The target is a glycosyltransferase family 9 protein from Helicobacter, which may be represented here by a single domain.

Target sequence: MRTIGFLHTYQVGDNIMTFPALYALKKIYDCRVVVFGNALMCEMLRYCEFVDERVDIGYLSEDSIPTIDSYHCDVIILTNSRRAFIKNLQATNAKLIITPIKLFALFAMRVRTPSLYLLYAYRNLPEWQRHLLLVRCVDSKKYDEKKLSLDFTQAKIRTAKEHREFARACMRDVDMSRAASCGGGGL

Starting binder, a 68-residue minibinder: MTKKEKKELRKEIKELLKEMIKYAATPEDKKLIKKVKKLSDKKKLSDKQAIKVVNYLIEQGYVRFKEN

In silico complex, binder last:
Amino acid sequence: MRTIGFLHTYQVGDNIMTFPALYALKKIYDCRVVVFGNALMCEMLRYCEFVDERVDIGYLSEDSIPTIDSYHCDVIILTNSRRAFIKNLQATNAKLIITPIKLFALFAMRVRTPSLYLLYAYRNLPEWQRHLLLVRCVDSKKYDEKKLSLDFTQAKIRTAKEHREFARACMRDVDMSRAASCGGGGL
Amino acid sequence: MTKKEKKELRKEIKELLKEMIKYAATPEDKKLIKKVKKLSDKKKLSDKQAIKVVNYLIEQGYVRFKEN
């Protein structure tokens, strides 16, 4: 069973855009999924069924490398194209590094990107679809075979019972304290 | 958490809720998420509380990823 790392750090507000990609990784490749992120990312994924490990590495640097290597990833997917991040991942033991389309990355050792012919289309895709193109790079043939059978409404996280109870109570208080302002989001 | 880390987490939660509004499943869900964001921005929800509400909203389908 292959271990696939998914590295998403220091990106403001787009953590939810990773969920379709993480779901697809697990469903298509039957792999162990290790997410390297920050505190928010790890907490959001705490009960996620399609993530096996959640690792808070904060900001990716040379100091992160021993931690990343301790998970023995065969593939690491990087969701951004920062050159420093690519260089740091090249120092890991990963057999393959997948990154967004970037000129530097096209010639980088052990680095794979989506096809350059998709560059214009890539820039115009929603973020969650761009991440799916990175997932496709792991094995494009298997991805294309299985993608059509996926139901992306299932690309959602789970919560604990006590978290749901708190959230429902909070939503009731919002409705009560905000007469018409909430628009009636009952539980 | 350090003061700097708390400030960054708060910023990330603000941007997360902004993205959730963009991908709200229905107009009614969008209005609800906007109200949650307002409460979080006014610090009427702690960061931990906001994350719990966010995760609940995602689990319950208030955010939807539609294919074109």

All structures and all changes in binding reported here come from computational prediction; nothing has been measured in the laboratory, and whether any of these designs really binds is unknown.

The first mutant carries Glu28Lys, in helix 2 of the binder. Glu28 has no steady contact with the target. If the binder undergoes Glu28Lys, its complex with the target is predicted to form more readily, so this mutant becomes the parent. Lys28 only grazes target Ser177, and binder Leu16 loses its contact with target Leu40. These contacts do not account for the gain.

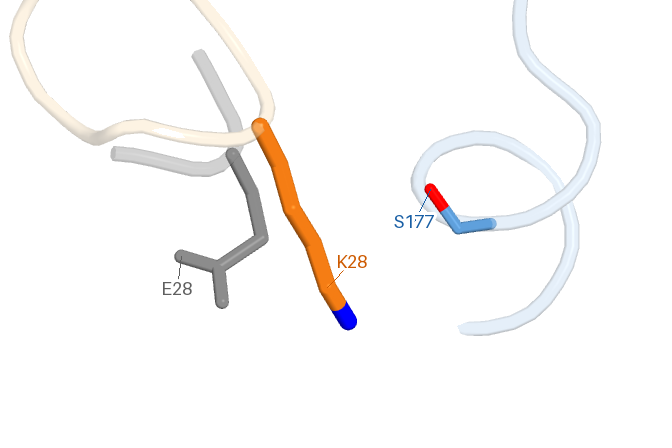
Close-up of Glu28Lys near target Ser177, with the old side chain in gray, the new one in orange and the target in blue. Throughout, dashed lines are the polar contacts of just the one model drawn; the discussion ignores those that don't recur across predictions.

Gln49Glu lies in helix 3, where Gln49 rests against target Phe166. As far as binding the target goes, the mutation is predicted to be strongly detrimental, and the parent is retained. The model no longer places the binder with confidence, so no new contacts can be read. The two side chains are similar in size, so the likely problem is the negative charge introduced beside an aromatic residue.

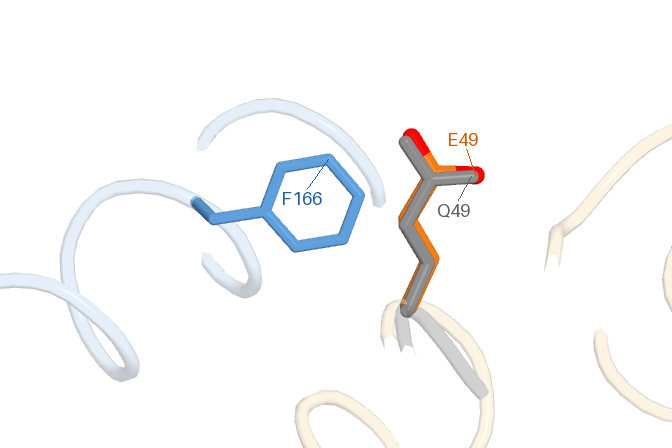
Close-up of Gln49Glu beside target Phe166, with the mutant laid onto the parent's pose.

Phe65Met changes the loop after helix 3. Phe65 sits among target Ile16, Met17, Pro20 and Trp128. If Phe65Met were made, binding of this binder to the target would probably be badly compromised, according to the prediction. The parent stands. The mutant has no reliable predicted pose; methionine is also hydrophobic, which suggests that the aromatic ring itself matters in this pocket.

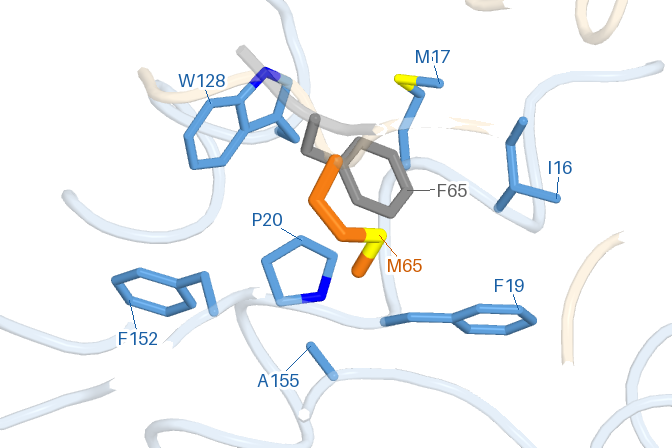
Close-up of Phe65Met near target Ile16, Met17, Pro20 and Trp128, with the mutant laid onto the parent's pose.

Leu32Asn is in helix 2. In the parent, Leu32 covers target Met171 and Val174 and also meets target Asp175. The Leu32Asn substitution is predicted to reduce affinity for the target by a large margin, and it is not carried forward. No dependable interface is modelled for the mutant. A polar amide is probably a poor replacement for an aliphatic side chain facing Met171 and Val174.

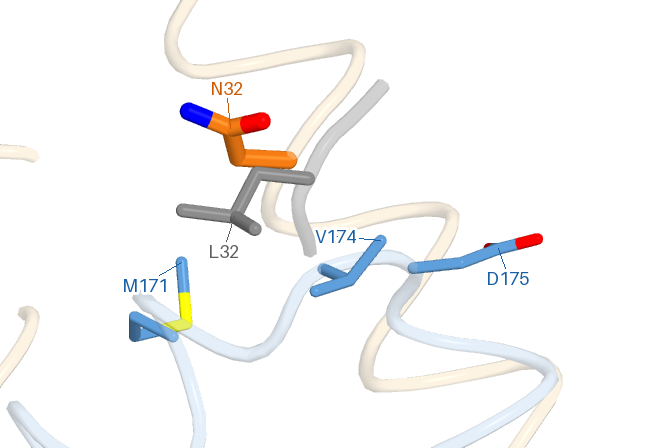
Close-up of Leu32Asn near target Met171, Val174 and Asp175.

Phe65Leu returns to the C-terminal loop and to the same parent residue, with its contacts to target Ile16, Met17, Pro20 and Trp128. Entry for the Phe65Leu variant of this binder. Predicted verdict: severely impaired binder. The parent is unchanged. Again the pose is too uncertain to yield contacts. Leucine keeps the hydrophobic character but not the ring, so the inference drawn from methionine holds here too.

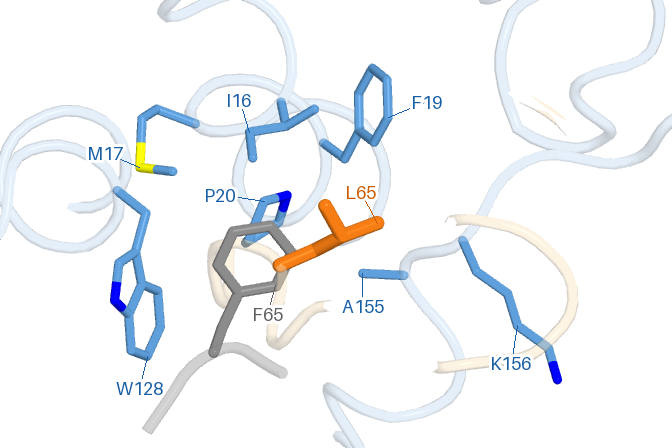
Close-up of Phe65Leu near target Ile16, Met17, Pro20 and Trp128, with the mutant laid onto the parent's pose.

Asn55Met is in helix 3. Asn55 touches a single target residue, Ile157. If the binder undergoes Asn55Met, its complex with the target is predicted to form far more readily, and the mutant becomes the new parent. Met55 reaches target Glu43, Met44, Ile157 and Thr159, while binder Glu67 gains a salt bridge with target Lys147. The longer, hydrophobic side chain probably suits the surface around Met44 and Ile157 better than a short amide does.

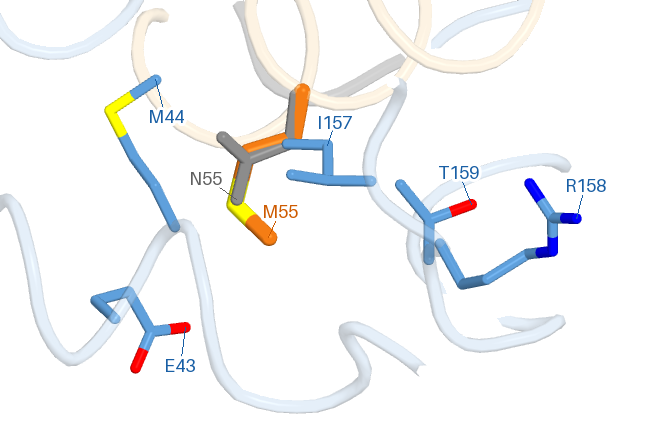
Close-up of Asn55Met near target Glu43, Met44, Ile157 and Thr159.

Met55Asp tests the same position in the new parent, where Met55 holds the four target contacts just described. As far as binding the target goes, this mutation is predicted to be highly detrimental, and Met55 is kept. The model finds no trustworthy placement for the mutant. Aspartate is short and charged, so it likely gives up the hydrophobic contact and also brings a negative charge towards target Glu43.

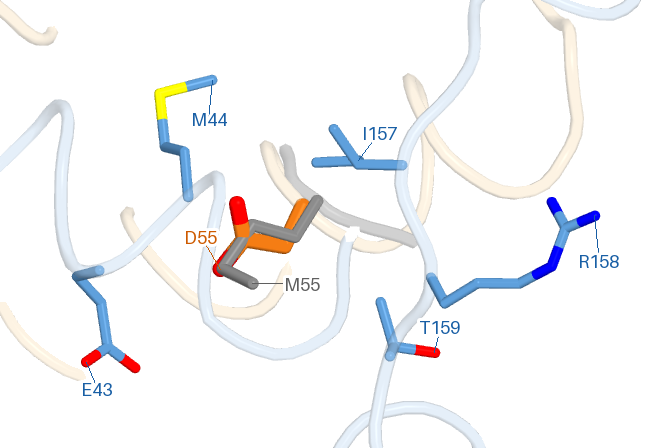
Close-up of Met55Asp near target Glu43, Met44, Ile157 and Thr159, with the mutant laid onto the parent's pose.

Phe65Leu is then made again, now in the parent that carries Met55. Phe65 still contacts target Ile16, Met17, Pro20 and Trp128. If Phe65Leu were made, binding of this binder to the target would probably be compromised, though the predicted loss is smaller than in the earlier background. The parent remains. Leu65 meets the same four target residues, and the backbone of binder Lys66 hydrogen-bonds to target Trp128. However, contacts from binder Lys11, Glu12 and Leu16 to target Val12, Leu40 and Ile16, respectively, disappear. Leucine probably fills the site less fully than phenylalanine.

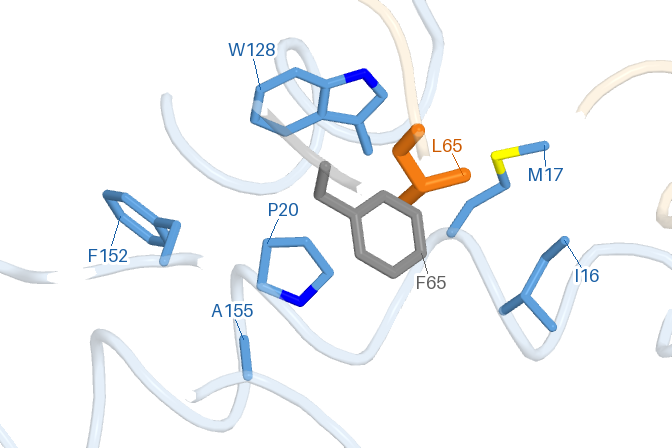
Close-up of Phe65Leu, in the parent with Met55, near target Ile16, Met17, Pro20 and Trp128.

Thr26Ser lies in the loop between helices 1 and 2, and Thr26 has no steady target contact. The Thr26Ser substitution is predicted to be neutral with respect to affinity for the target, and the parent is kept. Ser26 does not touch the target either. The contact between binder Lys11 and target Val12 is lost, with no visible cost. A small change away from the interface would be expected to matter little.

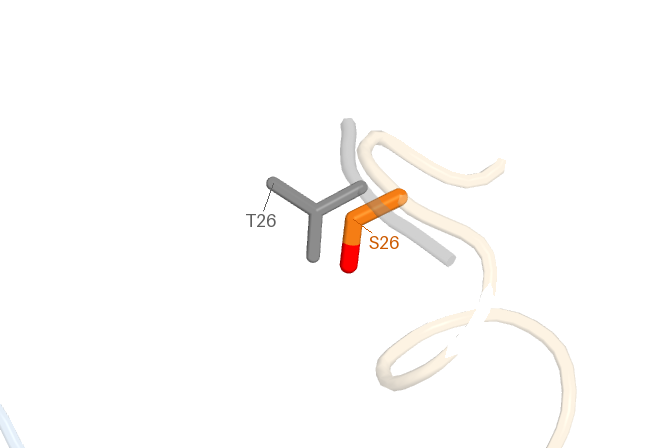
Close-up of Thr26Ser, with no target residue near enough to be drawn.

Ile58Tyr is in helix 3, where Ile58 contacts target Phe19 and Ile157. Entry for the Ile58Tyr variant of this binder. Predicted verdict: strongly impaired binder. The parent carries on. Tyr58 makes more contacts than isoleucine did, adding target Ile16 and Lys156 and a hydrogen bond to the backbone of target Ala155. Meanwhile, binder Glu59 loses target Ile157 and Lys11 loses Val12. The added bulk may disturb the neighbouring contacts, but the contact list alone does not explain so large a loss.

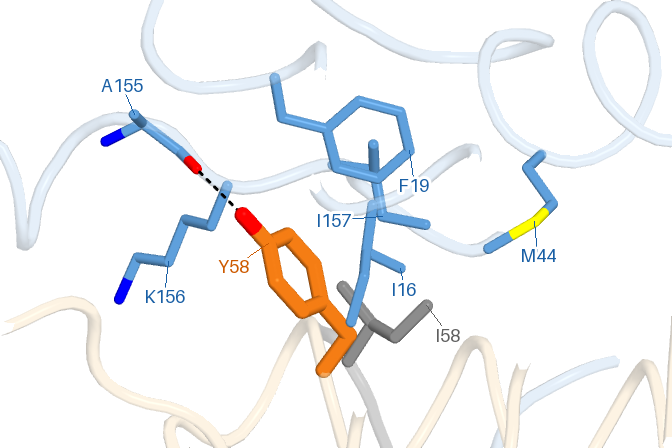
Close-up of Ile58Tyr near target Ile16, Phe19, Ala155, Lys156 and Ile157.

Val54Trp is also in helix 3. Val54 only brushes target Met44. If the binder undergoes Val54Trp, its complex with the target is predicted to form less readily, and the parent does not change. Trp54 spreads over target Ile16, Phe19, Met44 and Ile157, and binder Glu12 gains a hydrogen bond to the backbone of target Gly13. Binder Leu16 and Glu59 lose target Ile16 and Ile157, respectively. A much larger ring system at a lightly used position may displace established contacts.

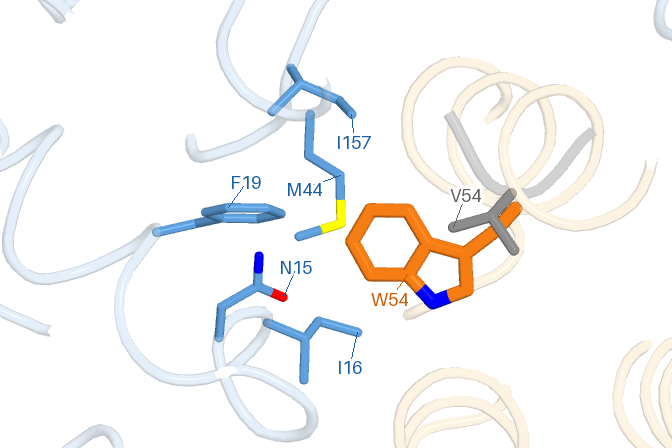
Close-up of Val54Trp near target Ile16, Phe19, Met44 and Ile157.

Leu39Arg is in helix 2, and Leu39 makes only marginal contact with target Val174. As far as binding the target goes, the mutation is predicted to be neutral, and the parent is retained. Arg39 lightly meets target Asp173 as well as Val174. Exchanging a hydrophobic side chain for a charged one appears to be tolerated because so little of the interface depends on this position.

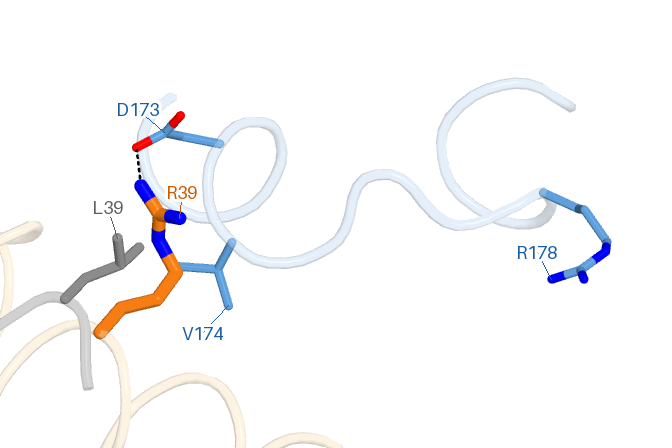
Close-up of Leu39Arg near target Asp173 and Val174.

Tyr56Gln, in helix 3, replaces a tyrosine that lies against target Arg164, Ala167 and Arg168. If Tyr56Gln were made, binding of this binder to the target would probably be compromised, by prediction, so Tyr56 stays. Gln56 contacts target Leu187 instead, and binder Leu32 loses target Met171. The likely reason is the loss of the broad aromatic surface that covers the two arginines and the alanine.

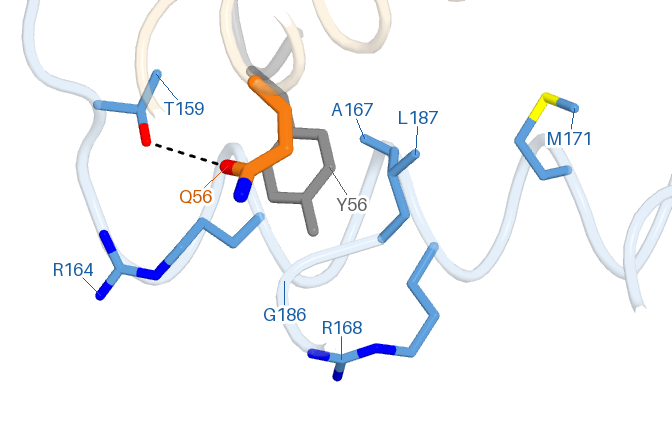
Close-up of Tyr56Gln near target Arg164, Ala167, Arg168 and Leu187.

Met20Tyr is in helix 1, where Met20 grazes target Ile16. The Met20Tyr substitution is predicted to reduce affinity for the target sharply, and it is set aside. Tyr20 makes fuller contact with Ile16, but binder Phe65 loses target Met17 and Lys11 loses Val12. Tyrosine's extra bulk may be hard to accommodate here, although these modest changes do not explain the size of the loss.

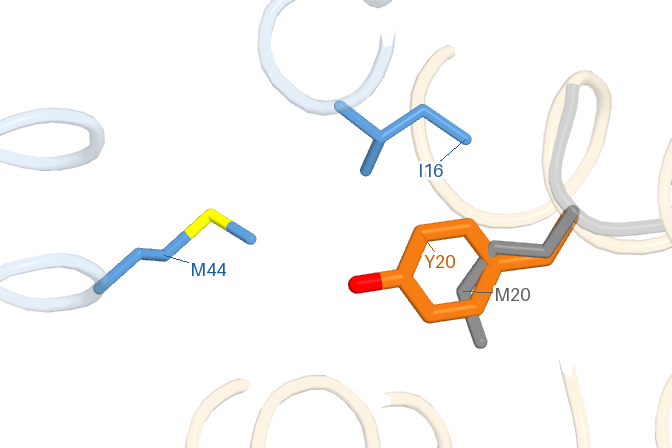
Close-up of Met20Tyr near target Ile16 and Met44.

Val36Ile is in helix 2, and Val36 contacts target Met171. Entry for the Val36Ile variant of this binder. Predicted verdict: equivalent binder. The parent is left as it is. Ile36 only skims target Val174, while binder Tyr56 picks up Met171. Both side chains are aliphatic and close in size, which probably explains the small effect.

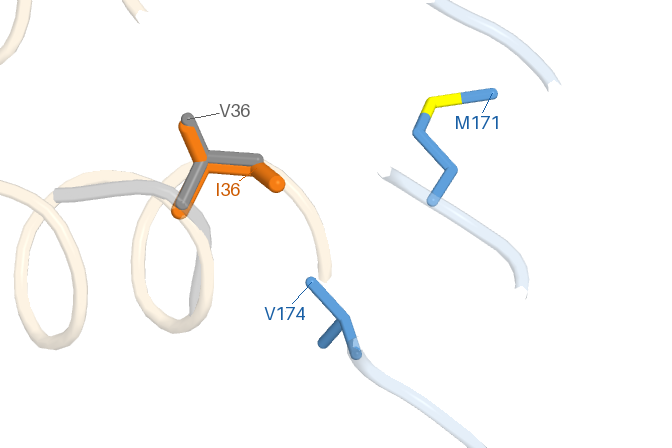
Close-up of Val36Ile near target Met171 and Val174.

Glu12Trp is in helix 1. Glu12 touches target Val12 and Leu40 and hydrogen-bonds to target Asn38. If the binder undergoes Glu12Trp, its complex with the target is predicted to form less readily, and the parent keeps Glu12. Trp12 still contacts all three target residues, but the hydrogen bond to Asn38 is gone. That lost polar interaction is the likeliest cause.

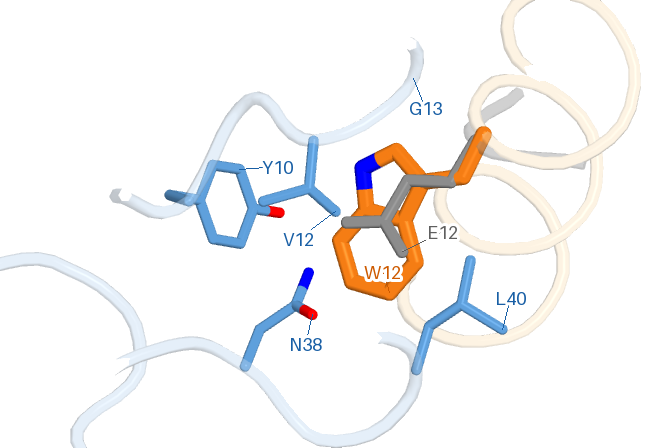
Close-up of Glu12Trp near target Val12, Asn38 and Leu40.

Glu59Lys is in helix 3. Glu59 contacts target Ile157, Arg158 and Thr159, and hydrogen-bonds to both the side chain and the backbone of Thr159. As far as binding the target goes, the mutation is predicted to be severely detrimental, and it is not adopted. No pose can be assigned with confidence. Lysine brings a positive charge towards target Arg158 and the nearby Arg164, where repulsion is likely.

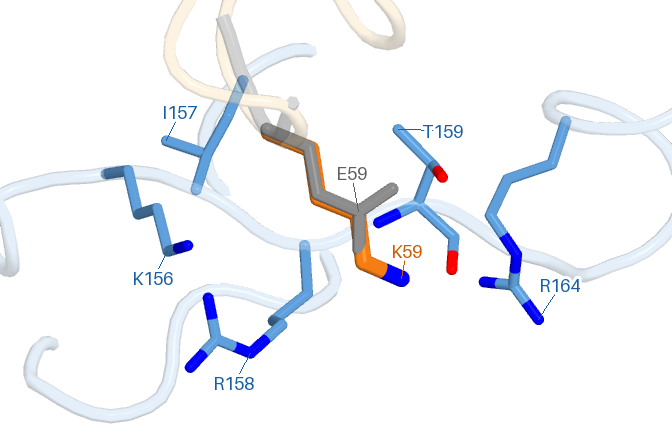
Close-up of Glu59Lys near target Ile157, Arg158, Thr159 and Arg164, with the mutant laid onto the parent's pose.

Glu19Asn is in helix 1, where Glu19 rests on target Ile16. If Glu19Asn were made, binding of this binder to the target would probably be improved, according to the prediction, and the mutant becomes the parent. Asn19 keeps Ile16, adds target Met17 and hydrogen-bonds to the backbone of target Gly13. This new hydrogen bond, made by a shorter and uncharged side chain, is a plausible source of the gain.

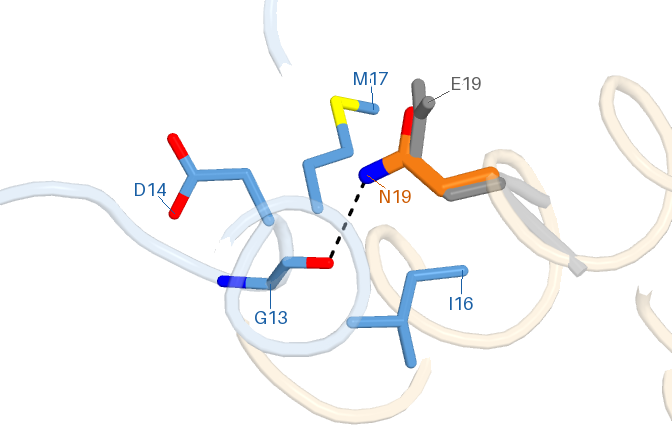
Close-up of Glu19Asn near target Gly13, Ile16 and Met17.

The best design overall is the last parent, Glu19Asn/Glu28Lys/Asn55Met, which is predicted to bind far better than the starting binder.

Final binder sequence: MTKKEKKELRKEIKELLKNMIKYAATPKDKKLIKKVKKLSDKKKLSDKQAIKVVMYLIEQGYVRFKEN

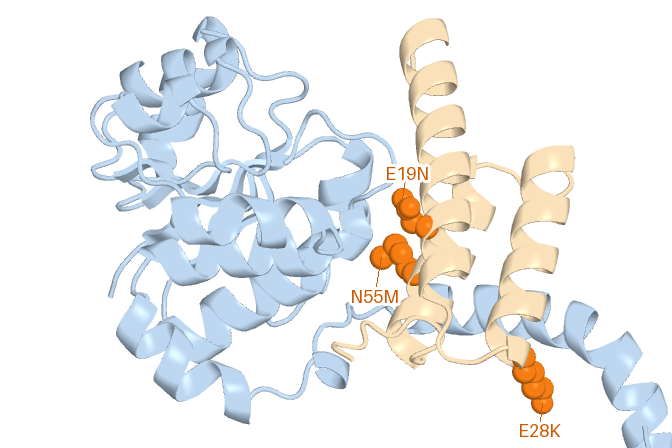
The whole final complex, with the target in pale blue, the binder in pale orange and the side chains that differ from the start as orange spheres.

For this target, the predictions favor a binder that combines hydrophobic anchors with a few well-placed polar groups. Position 65 needs phenylalanine against target Ile16, Met17, Pro20 and Trp128, since neither methionine nor leucine replaces it. Position 55 favors a long hydrophobic side chain near target Met44 and Ile157; asparagine is weaker there, and aspartate is to be avoided. Leucine at 32 and tyrosine at 56 serve the surface formed by target Met171, Val174, Arg164, Ala167 and Arg168, and polar replacements do worse at both positions.

Polar positions are equally specific. Glu59 should keep its negative charge near target Arg158, Thr159 and Arg164, whereas Gln49, beside Phe166, should stay uncharged. Glu12 is worth keeping for its hydrogen bond to target Asn38, and asparagine at 19 is favored for its bond to the backbone of Gly13. Lysine at 28 is also favored, for reasons the contacts leave open.

Added bulk deserves caution: the larger aromatic residues tried at 20, 54 and 58 all gain contact locally yet are predicted to bind less well. More contact is therefore not a reliable guide by itself. Positions 26, 36 and 39 tolerate the single changes tried, which makes them reasonable places to adjust other properties of the binder.